Nanobody Variants Against a Ramlibacter DUF4142 Domain-Containing Protein

The target was a DUF4142 domain-containing protein from Ramlibacter, and the binder was a nanobody, with each chain numbered sequentially.

Target sequence: MKKLLIPAMLAVALGAAFAADNGSLDKKDREFIEKAAAGGLEEVEAGKLGESKAQNADVKAFASMLSTDHSAANQELQALAQKKGVTVPSTLPKKEQKKVDKLAKAKDFDKNFIHEQGIEDHKHDIKDFQKEAKDGKDPDVKAFAEKSLPVLQKHLARAEEISKEMKGKKG

Starting nanobody, the first template: QVQLVESGGGLVQAEGSLRLSCLVSGDDFRFAVLGWYRQAPGKQREFVARIYANGITDYADSVRGRFTISKDNSKKTLYLQMGSLQPEDTAVYYCRLLNDNEYWGQGTQVTVSS

Structure prediction before any mutation:
């Protein structure tokens, strides 16, 4: 194998060069980053669980979309957190692990997954992200919140569509 | 691929009204965050108003109560109804669409005379 020039390089990341942002972050912005990071890890793990456990093909595809889209958002958020000097978890925290474990044990997995992960969690995230975009103080954190909203809205709309289809078949 | 075209600007006397429109071409309109920004001569571009996919709106403090943002998904058109206009509202007004990417219109001039 050729030297794959490892972009780690650029571990440019050591660009802690923006130390000017350290510690000056408003509490609300910091808490948003921390909460979004923990929630993002949960969404990726829940999505992976849905890929393996869901029986309904639409639910399985939705779970895959969740894991893919939230993984991309998590990478951006980790870079933002590093830039702002905010410590965030790199592995699923205990609270979020308990939610994923509870989901894994759900009696009707597909229905529970769509309702909890697809609809309720996304409604809460949209509300939190909208509030940060409006009321946040740090322009980069506000921009991340705002940019994330189209994806969260798309997820919610798809989950509601699947939920409606599942209820129609019950009929 | 996404294009935004503003219209409806012009010259208006103080306390007057204008309605700006922004026609969007492309399929990203429904879920996008849509907004209006403005830039006065010699100043940085500043936020005016935004509307989210779920219909929630935000306004800059300087325009709250005087301006109303709205959209029509079927026409892929974003609107800004501007009332009680003042000379300090004079600026080029830009339409913005945000999804995975950020798109801007070319702007429409609003001039408020005293």
């Amino acid at each position: 194998m050729k030297k794959l020039l490892i972009p780690a390089m650029l571990a440019v990341a050591l660009g802690a060069a923006f130390a000017a942002d350290n510690g000056s972050l408003d509490k609300k912005d910091r808490e948003f980053i921390e909460k979004a990071a923990a929630g993002g890890l949960e969404e990726v793990e829940a999505g992976k669980l849905g890929e393996s456990k869901a029986q309904n093909a639409d639910v399985k595809a939705f779970a895959s979309m969740l894991s893919t889209d939230h993984s991309a958002a998590n990478q951006e958020l980790q870079a933002l957190a590093q830039k702002k000097g905010v410590t965030v978890p790199s592995t699923l925290p205990k609270k979020e692990q308990k939610k994923v474990d509870k989901l894994a044990k759900a009696k009707d997995f597909d229905k529970n997954f769509i309702h909890e992960q697809g609809i309720e969690d996304h409604k809460h995230d949209i509300k939190d992200f909208q509030k940060e975009a409006k009321d946040g103080k740090d322009p980069d954190v506000k921009a991340f919140a705002e940019k994330s909203l189209p994806v969260l809205q798309k997820h919610l709309a798809r989950a509601e569509e699947i939920s409606k289809e599942m209820k129609g078949k019950k009929g | 691929q996404v294009q935004l075209v503003e219209s409806g600007g012009g010259l208006v006397q103080a306390e007057g009204s204008l309605r700006l429109s922004c026609l969007v071409s492309g399929d990203d309109f429904r879920f996008a965050v849509l907004g209006w920004y403005r830039q006065a001569p010699g100043k940085q571009r500043e936020f005016v108003a935004r509307i989210y996919a779920n219909g929630i709106t935000d306004y800059a403090d300087s325009v709250r109560g005087r301006f109303t943002i709205s959209k029509d998904n079927s026409k892929k058109t974003l609107y800004l109804q501007m009332g009680s206009l003042q000379p300090e509202d004079t600026a080029v007004y830009y339409c913005r669409l945000l999804n995975d990417n950020e798109y801007w219109g070319q702007g429409t001039q609003v001039t408020v005379s005293s």

Both the complexes and the gains or losses in binding described here were computed by a model judging predicted interfaces; nothing was measured.

1. The first variant carried glycine in place of Ala53, in the second binding loop, CDR2. It was predicted to bind far better than the template. Ala53 had packed against the target's Gln153, and Gly53 made only slight contact there. The neighboring binder residue, Asn54, now packed against Gln153 as well as hydrogen bonding to Gln130. Perhaps the smaller residue left room for its neighbor. The mutation was kept, and this variant became the template.

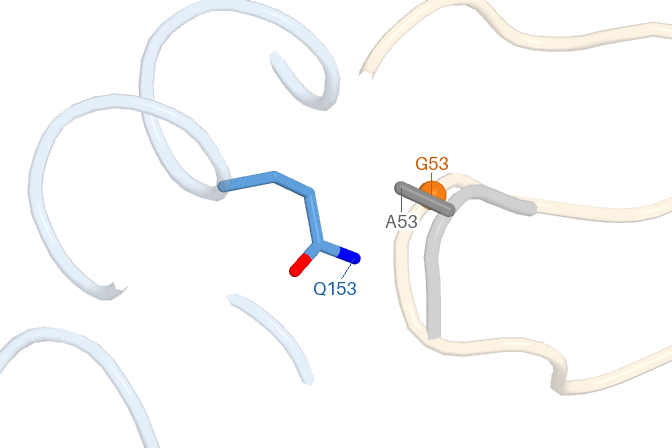
Close-up of glycine in place of Ala53, with the old side chain in gray, the new residue in orange and the target's Gln153 in blue. In every panel, a dashed line is a polar contact in that particular model; the text goes by what most predictions agree on, which may be fewer bonds.

2. Next came glycine in place of Asp58, also in CDR2. This variant came out far behind the template in the prediction. Asp58 had packed against the target's Lys134, whereas the model could not place the glycine variant with confidence. A likely reason is that glycine has no side chain to offer that lysine. The template stayed as it was.

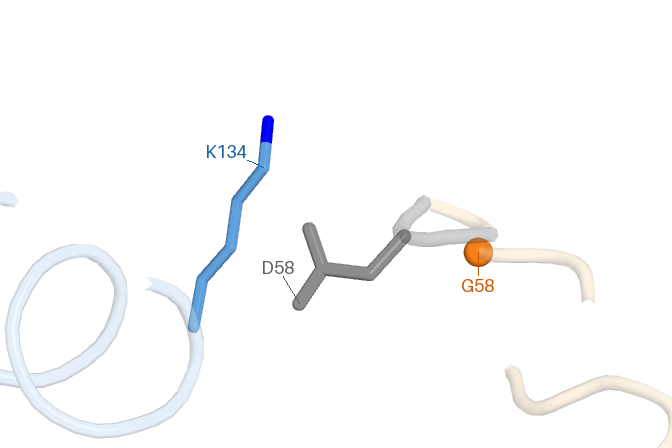
Close-up of glycine in place of Asp58, near the target's Lys134.

3. The third variant had methionine in place of Leu98, in the third loop, CDR3. By the score it was far inferior to the template. Leu98 had rested against the target's Glu146 and Lys147, and no reliable placement emerged for Met98. Both side chains are hydrophobic and similar in size, so the contacts do not explain so large a loss. Leu98 was retained.

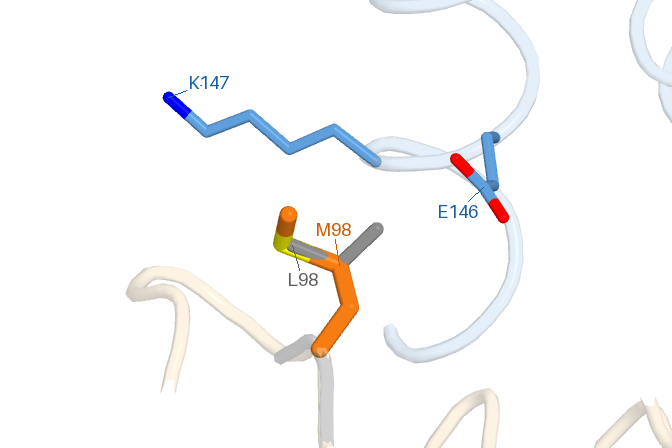
Close-up of methionine in place of Leu98, laid onto the earlier design's pose, with the target's Glu146 and Lys147.

4. Three mutations were then combined: asparagine in place of Tyr52 and alanine in place of Gly53, both in CDR2, and tryptophan in place of Asp100 in CDR3. The variant was predicted to bind far worse. Trp100 gained broad contact with the target's Ala73, Glu76, Phe144, Lys147 and Ser148, but the whole pose shifted. Asn52 lost Tyr52's packing on Gln130 and Leu149, Asn54 lost its contacts with Gln130 and Gln153, and Asp58 lost Lys134. The new tryptophan contacts probably did not make up for those losses, though no single mutation can be blamed. The template was unchanged.

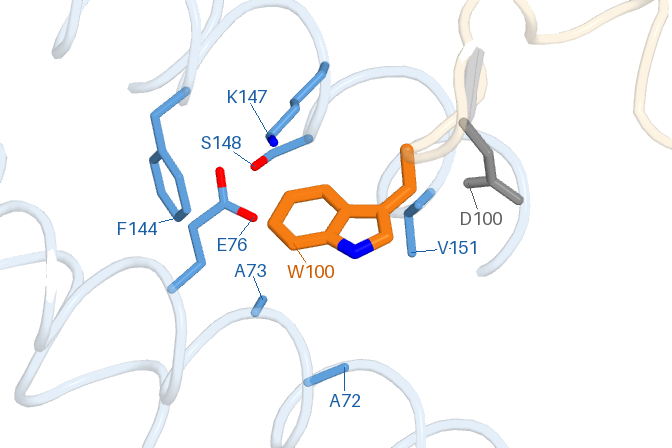
Close-up of tryptophan in place of Asp100, with target residues including Ala73, Glu76, Phe144 and Lys147.

5. The fifth variant put phenylalanine in place of Tyr52 and aspartate in place of Asn54, in CDR2, along with aspartate in place of Asn99 in CDR3. It came out ahead of the template in the prediction. Phe52 kept the contacts with the target's Gln130 and Leu149 and added Ala133 and Lys134. Asp54 hydrogen bonded to Gln153 as well as Gln130. Asp99, where asparagine had made only slight contact, formed a salt bridge with Lys154, as opposite charges would allow. The three arrived together, so their shares of the gain are unknown. All were carried forward in a new template.

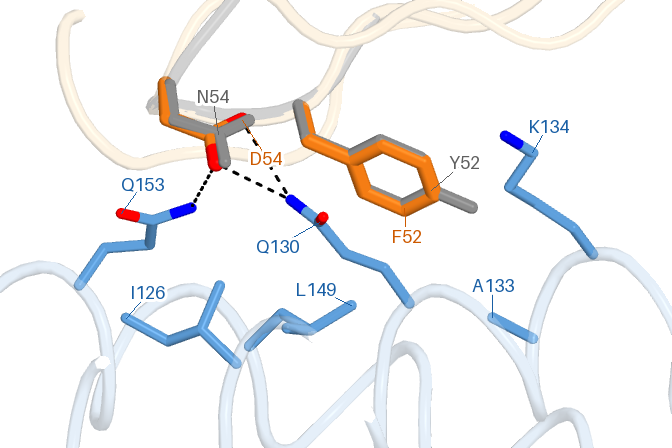
Close-up of phenylalanine in place of Tyr52 and aspartate in place of Asn54, with the old binder laid onto the new pose and target residues including Gln130, Ala133, Leu149 and Gln153.

6. Tyrosine in place of Phe31, in CDR1, was joined by serine in place of Phe52 and asparagine in place of Asp100. By the score, this variant was far inferior. In the template, Phe31 packed on the target's Gln153, Lys154 and Ala157, Phe52 covered Gln130, Ala133, Lys134 and Leu149, and Asp100 only grazed Lys147. The model gave no trustworthy arrangement for the replacements. Serine is probably too small to fill in for Phe52, but the trial did not separate the three. None was kept.

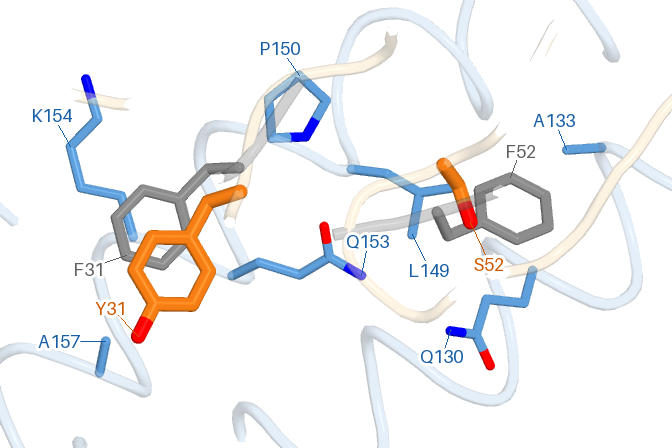
Close-up of tyrosine in place of Phe31 and serine in place of Phe52, with target residues including Gln130, Ala133, Gln153 and Ala157.

7. Here threonine stood in place of Phe31, histidine in place of Asp54, and valine in place of Glu102 in CDR3. Binding was predicted to be far worse. Phe31 and Asp54 both worked against the target's Gln153 in the template, while Glu102 had no steady target contact. The variant's own pose was too uncertain to read. Threonine lacks the broad aromatic face of phenylalanine, which may have contributed. The template held.

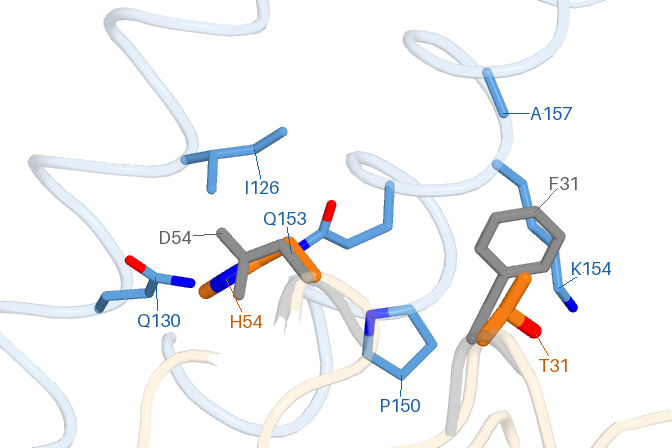
Close-up of threonine in place of Phe31 and histidine in place of Asp54, laid onto the earlier design's pose, with target residues including Gln130, Gln153 and Lys154.

8. The eighth variant combined phenylalanine in place of Arg50 and tryptophan in place of Ile56, both in CDR2, with threonine in place of Leu98. It fell far behind the template in the prediction. Arg50 had hydrogen bonded to the backbone of the target's Ala133 and formed a salt bridge with Glu146; Ile56 had packed on Gln130, and Leu98 on Glu146 and Lys147. No dependable new contacts could be assigned. Uncharged phenylalanine cannot replace the salt bridge, a plausible part of the loss. All three mutations were dropped.

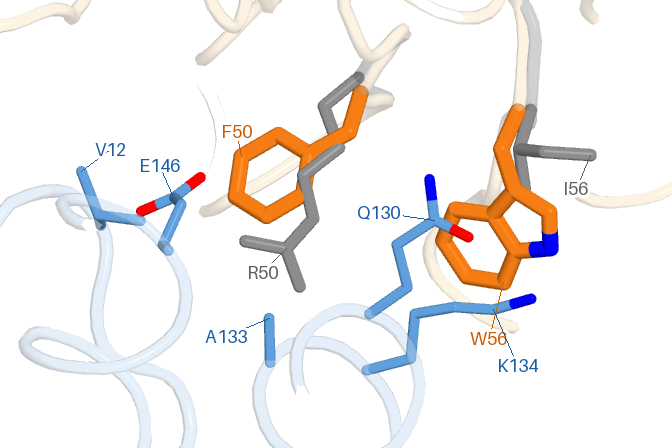
Close-up of phenylalanine in place of Arg50 and tryptophan in place of Ile56, laid onto the earlier design's pose, with target residues including Gln130, Ala133 and Glu146.

9. Tyrosine replaced both Val33, in CDR1, and Asp54, and asparagine was placed in place of Asp99. This variant, too, was predicted to bind far worse than the template. Val33 had packed on the target's Glu146 and Pro150, Asp54 had bonded to Gln130 and Gln153, and Asp99 had paired with Lys154. The model did not settle on a credible interface for the variant. Neutral asparagine could not have kept the salt bridge to Lys154, but the other two changes may have mattered as much. The template remained.

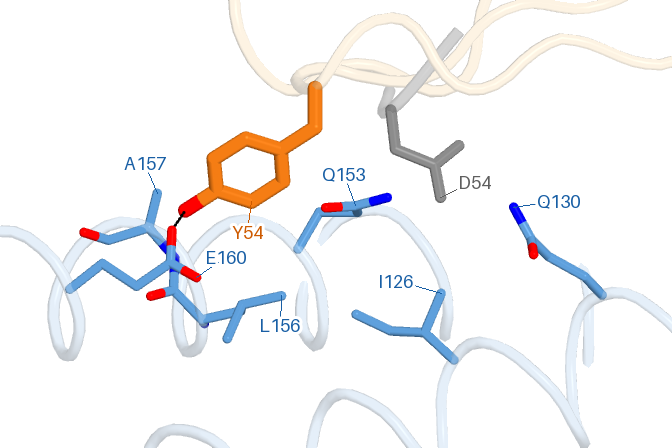
Close-up of tyrosine in place of Asp54, with target residues including Gln130, Gln153 and Ala157.

10. Histidine in place of Phe31, tyrosine in place of Thr57 in CDR2, and valine in place of Leu98 were tried together. The variant was inferior by the score, though not by the widest margin. His31 kept the target's Gln153 and Lys154 but lost Ala157, and Val98 kept Lys147 but lost Glu146. Tyr57 found no steady contact. Arg50 also lost its hydrogen bond to the backbone of Ala133 and its packing on Glu146. Smaller hydrophobic contact at 31 and 98 may account for part of this. Nothing was carried forward.

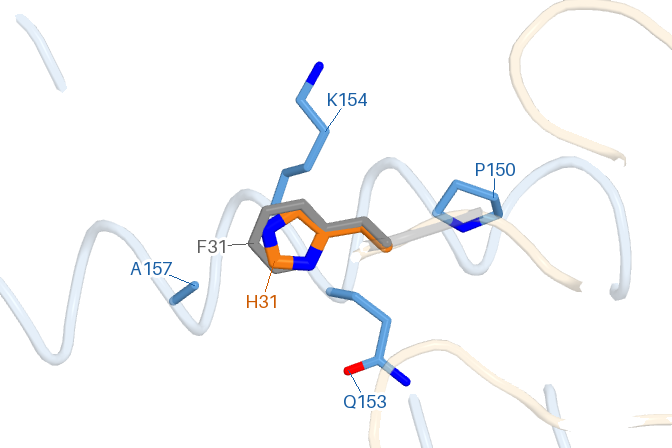
Close-up of histidine in place of Phe31, with the target's Pro150, Gln153, Lys154 and Ala157.

11. This variant held asparagine in place of Asp28 in CDR1, arginine in place of Phe31, and glutamine in place of Thr57. It was predicted to bind far worse. Arg31 touched only the target's Lys154, where two positive charges would tend to repel. Asp54 lost its contacts with Gln153, and Arg50 now lay near Lys142, another like charge. Residue 28 had no steady contact before or after, and residue 57 made only slight contact with Lys134 in both cases. The template stood.

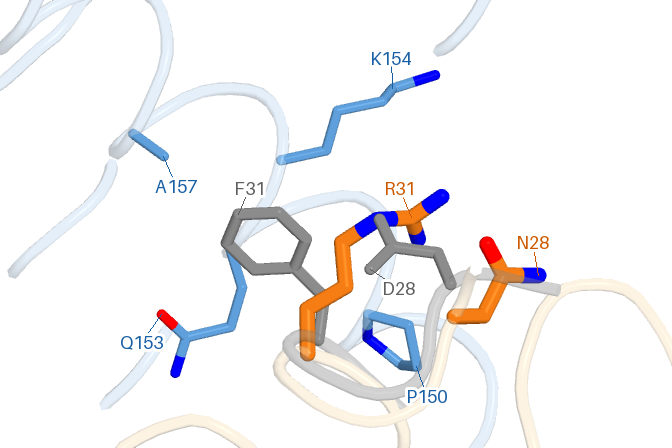
Close-up of arginine in place of Phe31 and asparagine in place of Asp28, with the target's Pro150, Gln153, Lys154 and Ala157.

12. Aspartate in place of Phe52 came with proline in place of Arg96 in CDR3 and valine in place of Leu98. The result was far inferior by the score. Phe52 had supplied broad packing across the target's Gln130, Ala133, Lys134 and Leu149, and Arg96 a salt bridge with Glu146. The variant's placement was unreliable. Proline has no charge with which to hold Glu146, one likely cost among three untested separately. The template was kept.

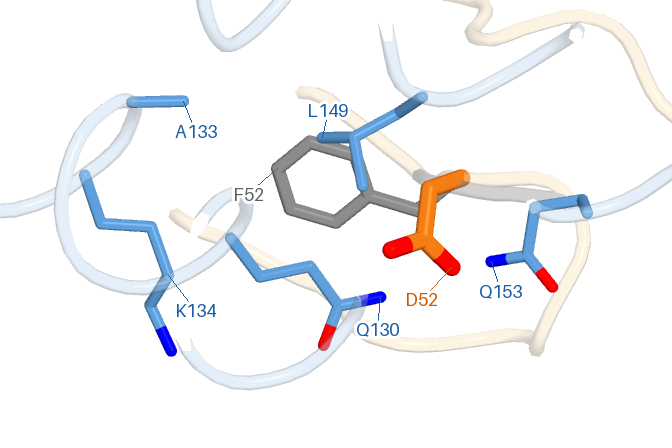
Close-up of aspartate in place of Phe52, laid onto the earlier design's pose, with target residues including Gln130, Ala133, Lys134 and Leu149.

13. The next variant had asparagine in place of Val33, histidine in place of Arg50, and tyrosine in place of Leu98. In the prediction it came out far behind. These positions had all met the target's Glu146 in the template, with Val33 also on Pro150 and Leu98 on Lys147. No firm pose was available to show what replaced those contacts. Histidine usually carries less positive charge than arginine, so it may have been a weaker partner for Glu146. The template did not change.

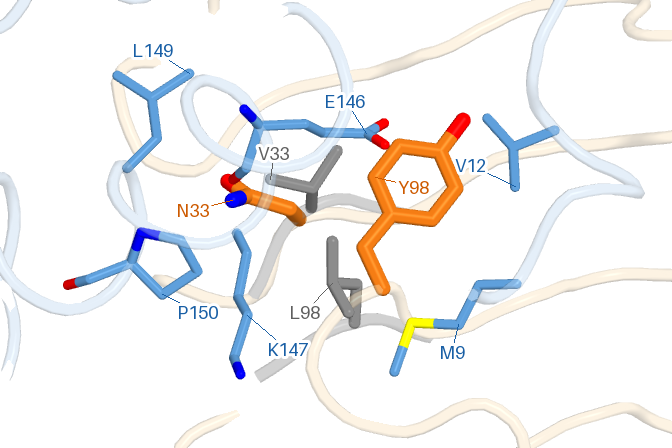
Close-up of tyrosine in place of Leu98 and asparagine in place of Val33, laid onto the earlier design's pose, with target residues including Glu146, Lys147 and Pro150.

14. Asparagine in place of Phe31 was tested alone. The variant was predicted to bind worse, a plain loss rather than a large one. Asn31 still packed on the target's Gln153 but lost Lys154 and Ala157, and Asp54 lost its hydrogen bond to Gln153. Arg50 gained packing on Ala133. A small polar side chain probably covers this patch less well than an aromatic one. Phe31 stayed.

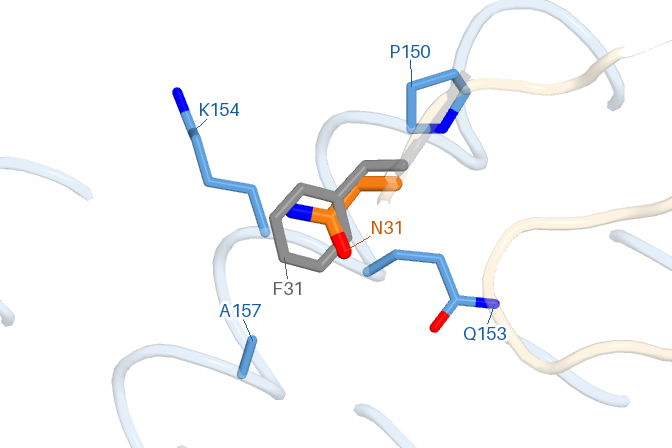
Close-up of asparagine in place of Phe31, with the target's Pro150, Gln153, Lys154 and Ala157.

15. Asparagine in place of Asp58 was also tested alone. It was predicted to bind about as well as the template. Asn58 still packed on the target's Lys134, although Arg50 lost its packing on Glu146. The two side chains are close in size, which suggests that filling this spot mattered more than its negative charge. With no gain, the template kept Asp58.

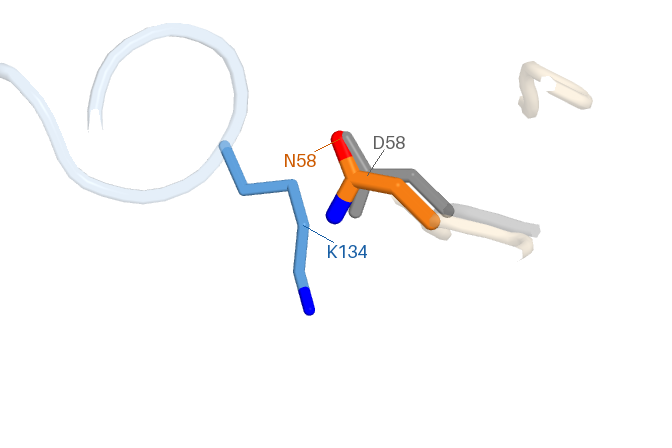
Close-up of asparagine in place of Asp58, with the target's Lys134.

16. The last variant placed alanine in place of Gly53, asparagine in place of Asp54, and valine in place of Ile56. It was far inferior by the score. In the template, Gly53 barely met the target's Gln153, Asp54 bonded to Gln130 and Gln153, and Ile56 packed on Gln130. The model offered no confident replacement interface. These are modest changes in size and charge, and the contacts do not explain so large a drop. The template was left intact.

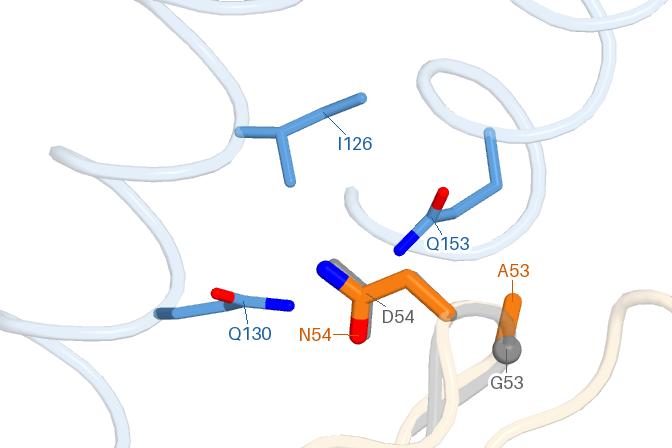
Close-up of asparagine in place of Asp54 and alanine in place of Gly53, laid onto the earlier design's pose, with the target's Ile126, Gln130 and Gln153.

The best design was therefore the template set by the fifth variant, with Phe52, Gly53, Asp54 and Asp99. It was predicted to bind far better than the starting nanobody.

Final nanobody: QVQLVESGGGLVQAEGSLRLSCLVSGDDFRFAVLGWYRQAPGKQREFVARIFGDGITDYADSVRGRFTISKDNSKKTLYLQMGSLQPEDTAVYYCRLLDDNEYWGQGTQVTVSS

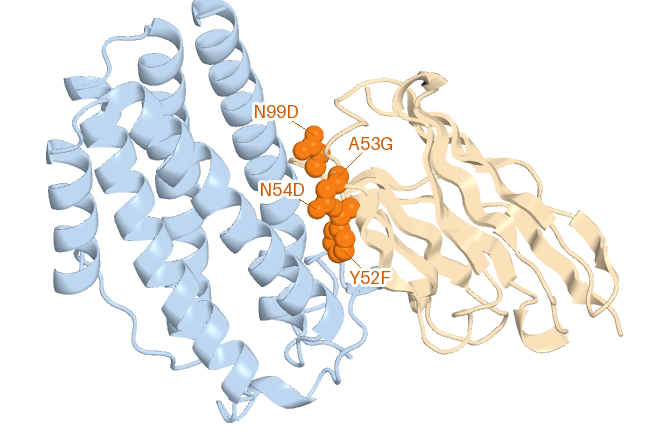
The whole final complex, with the target in pale blue, the binder in pale orange and the side chains that differ from the start as orange spheres.

What did this target want from a binder? The predictions favored an aromatic residue at 31, lying over Gln153, Lys154 and Ala157. Asparagine alone was worse there, and histidine, threonine and arginine appeared only in losing combinations; tyrosine was never tested by itself. Phenylalanine was favored at 52, over Gln130, Ala133, Lys134 and Leu149, while small or polar substitutes came only in variants that fared far worse. Glycine was clearly favored over alanine at 53 in the starting design. At 58, aspartate and asparagine served about equally, but glycine was to be avoided.

Around Glu146, the predictions favored keeping positive arginines at 50 and 96 and compact, hydrophobic Val33, though each was replaced only alongside other mutations. Leu98 looked demanding: even methionine alone was far worse, for reasons the contacts did not reveal. Aspartates at 54 and 99 suited Gln130, Gln153 and Lys154, but they arrived together with Phe52, so their separate worth remains open. The general caution was against giving up the hydrophobic cover or the matched charges, and against placing positive charge beside the target's lysines.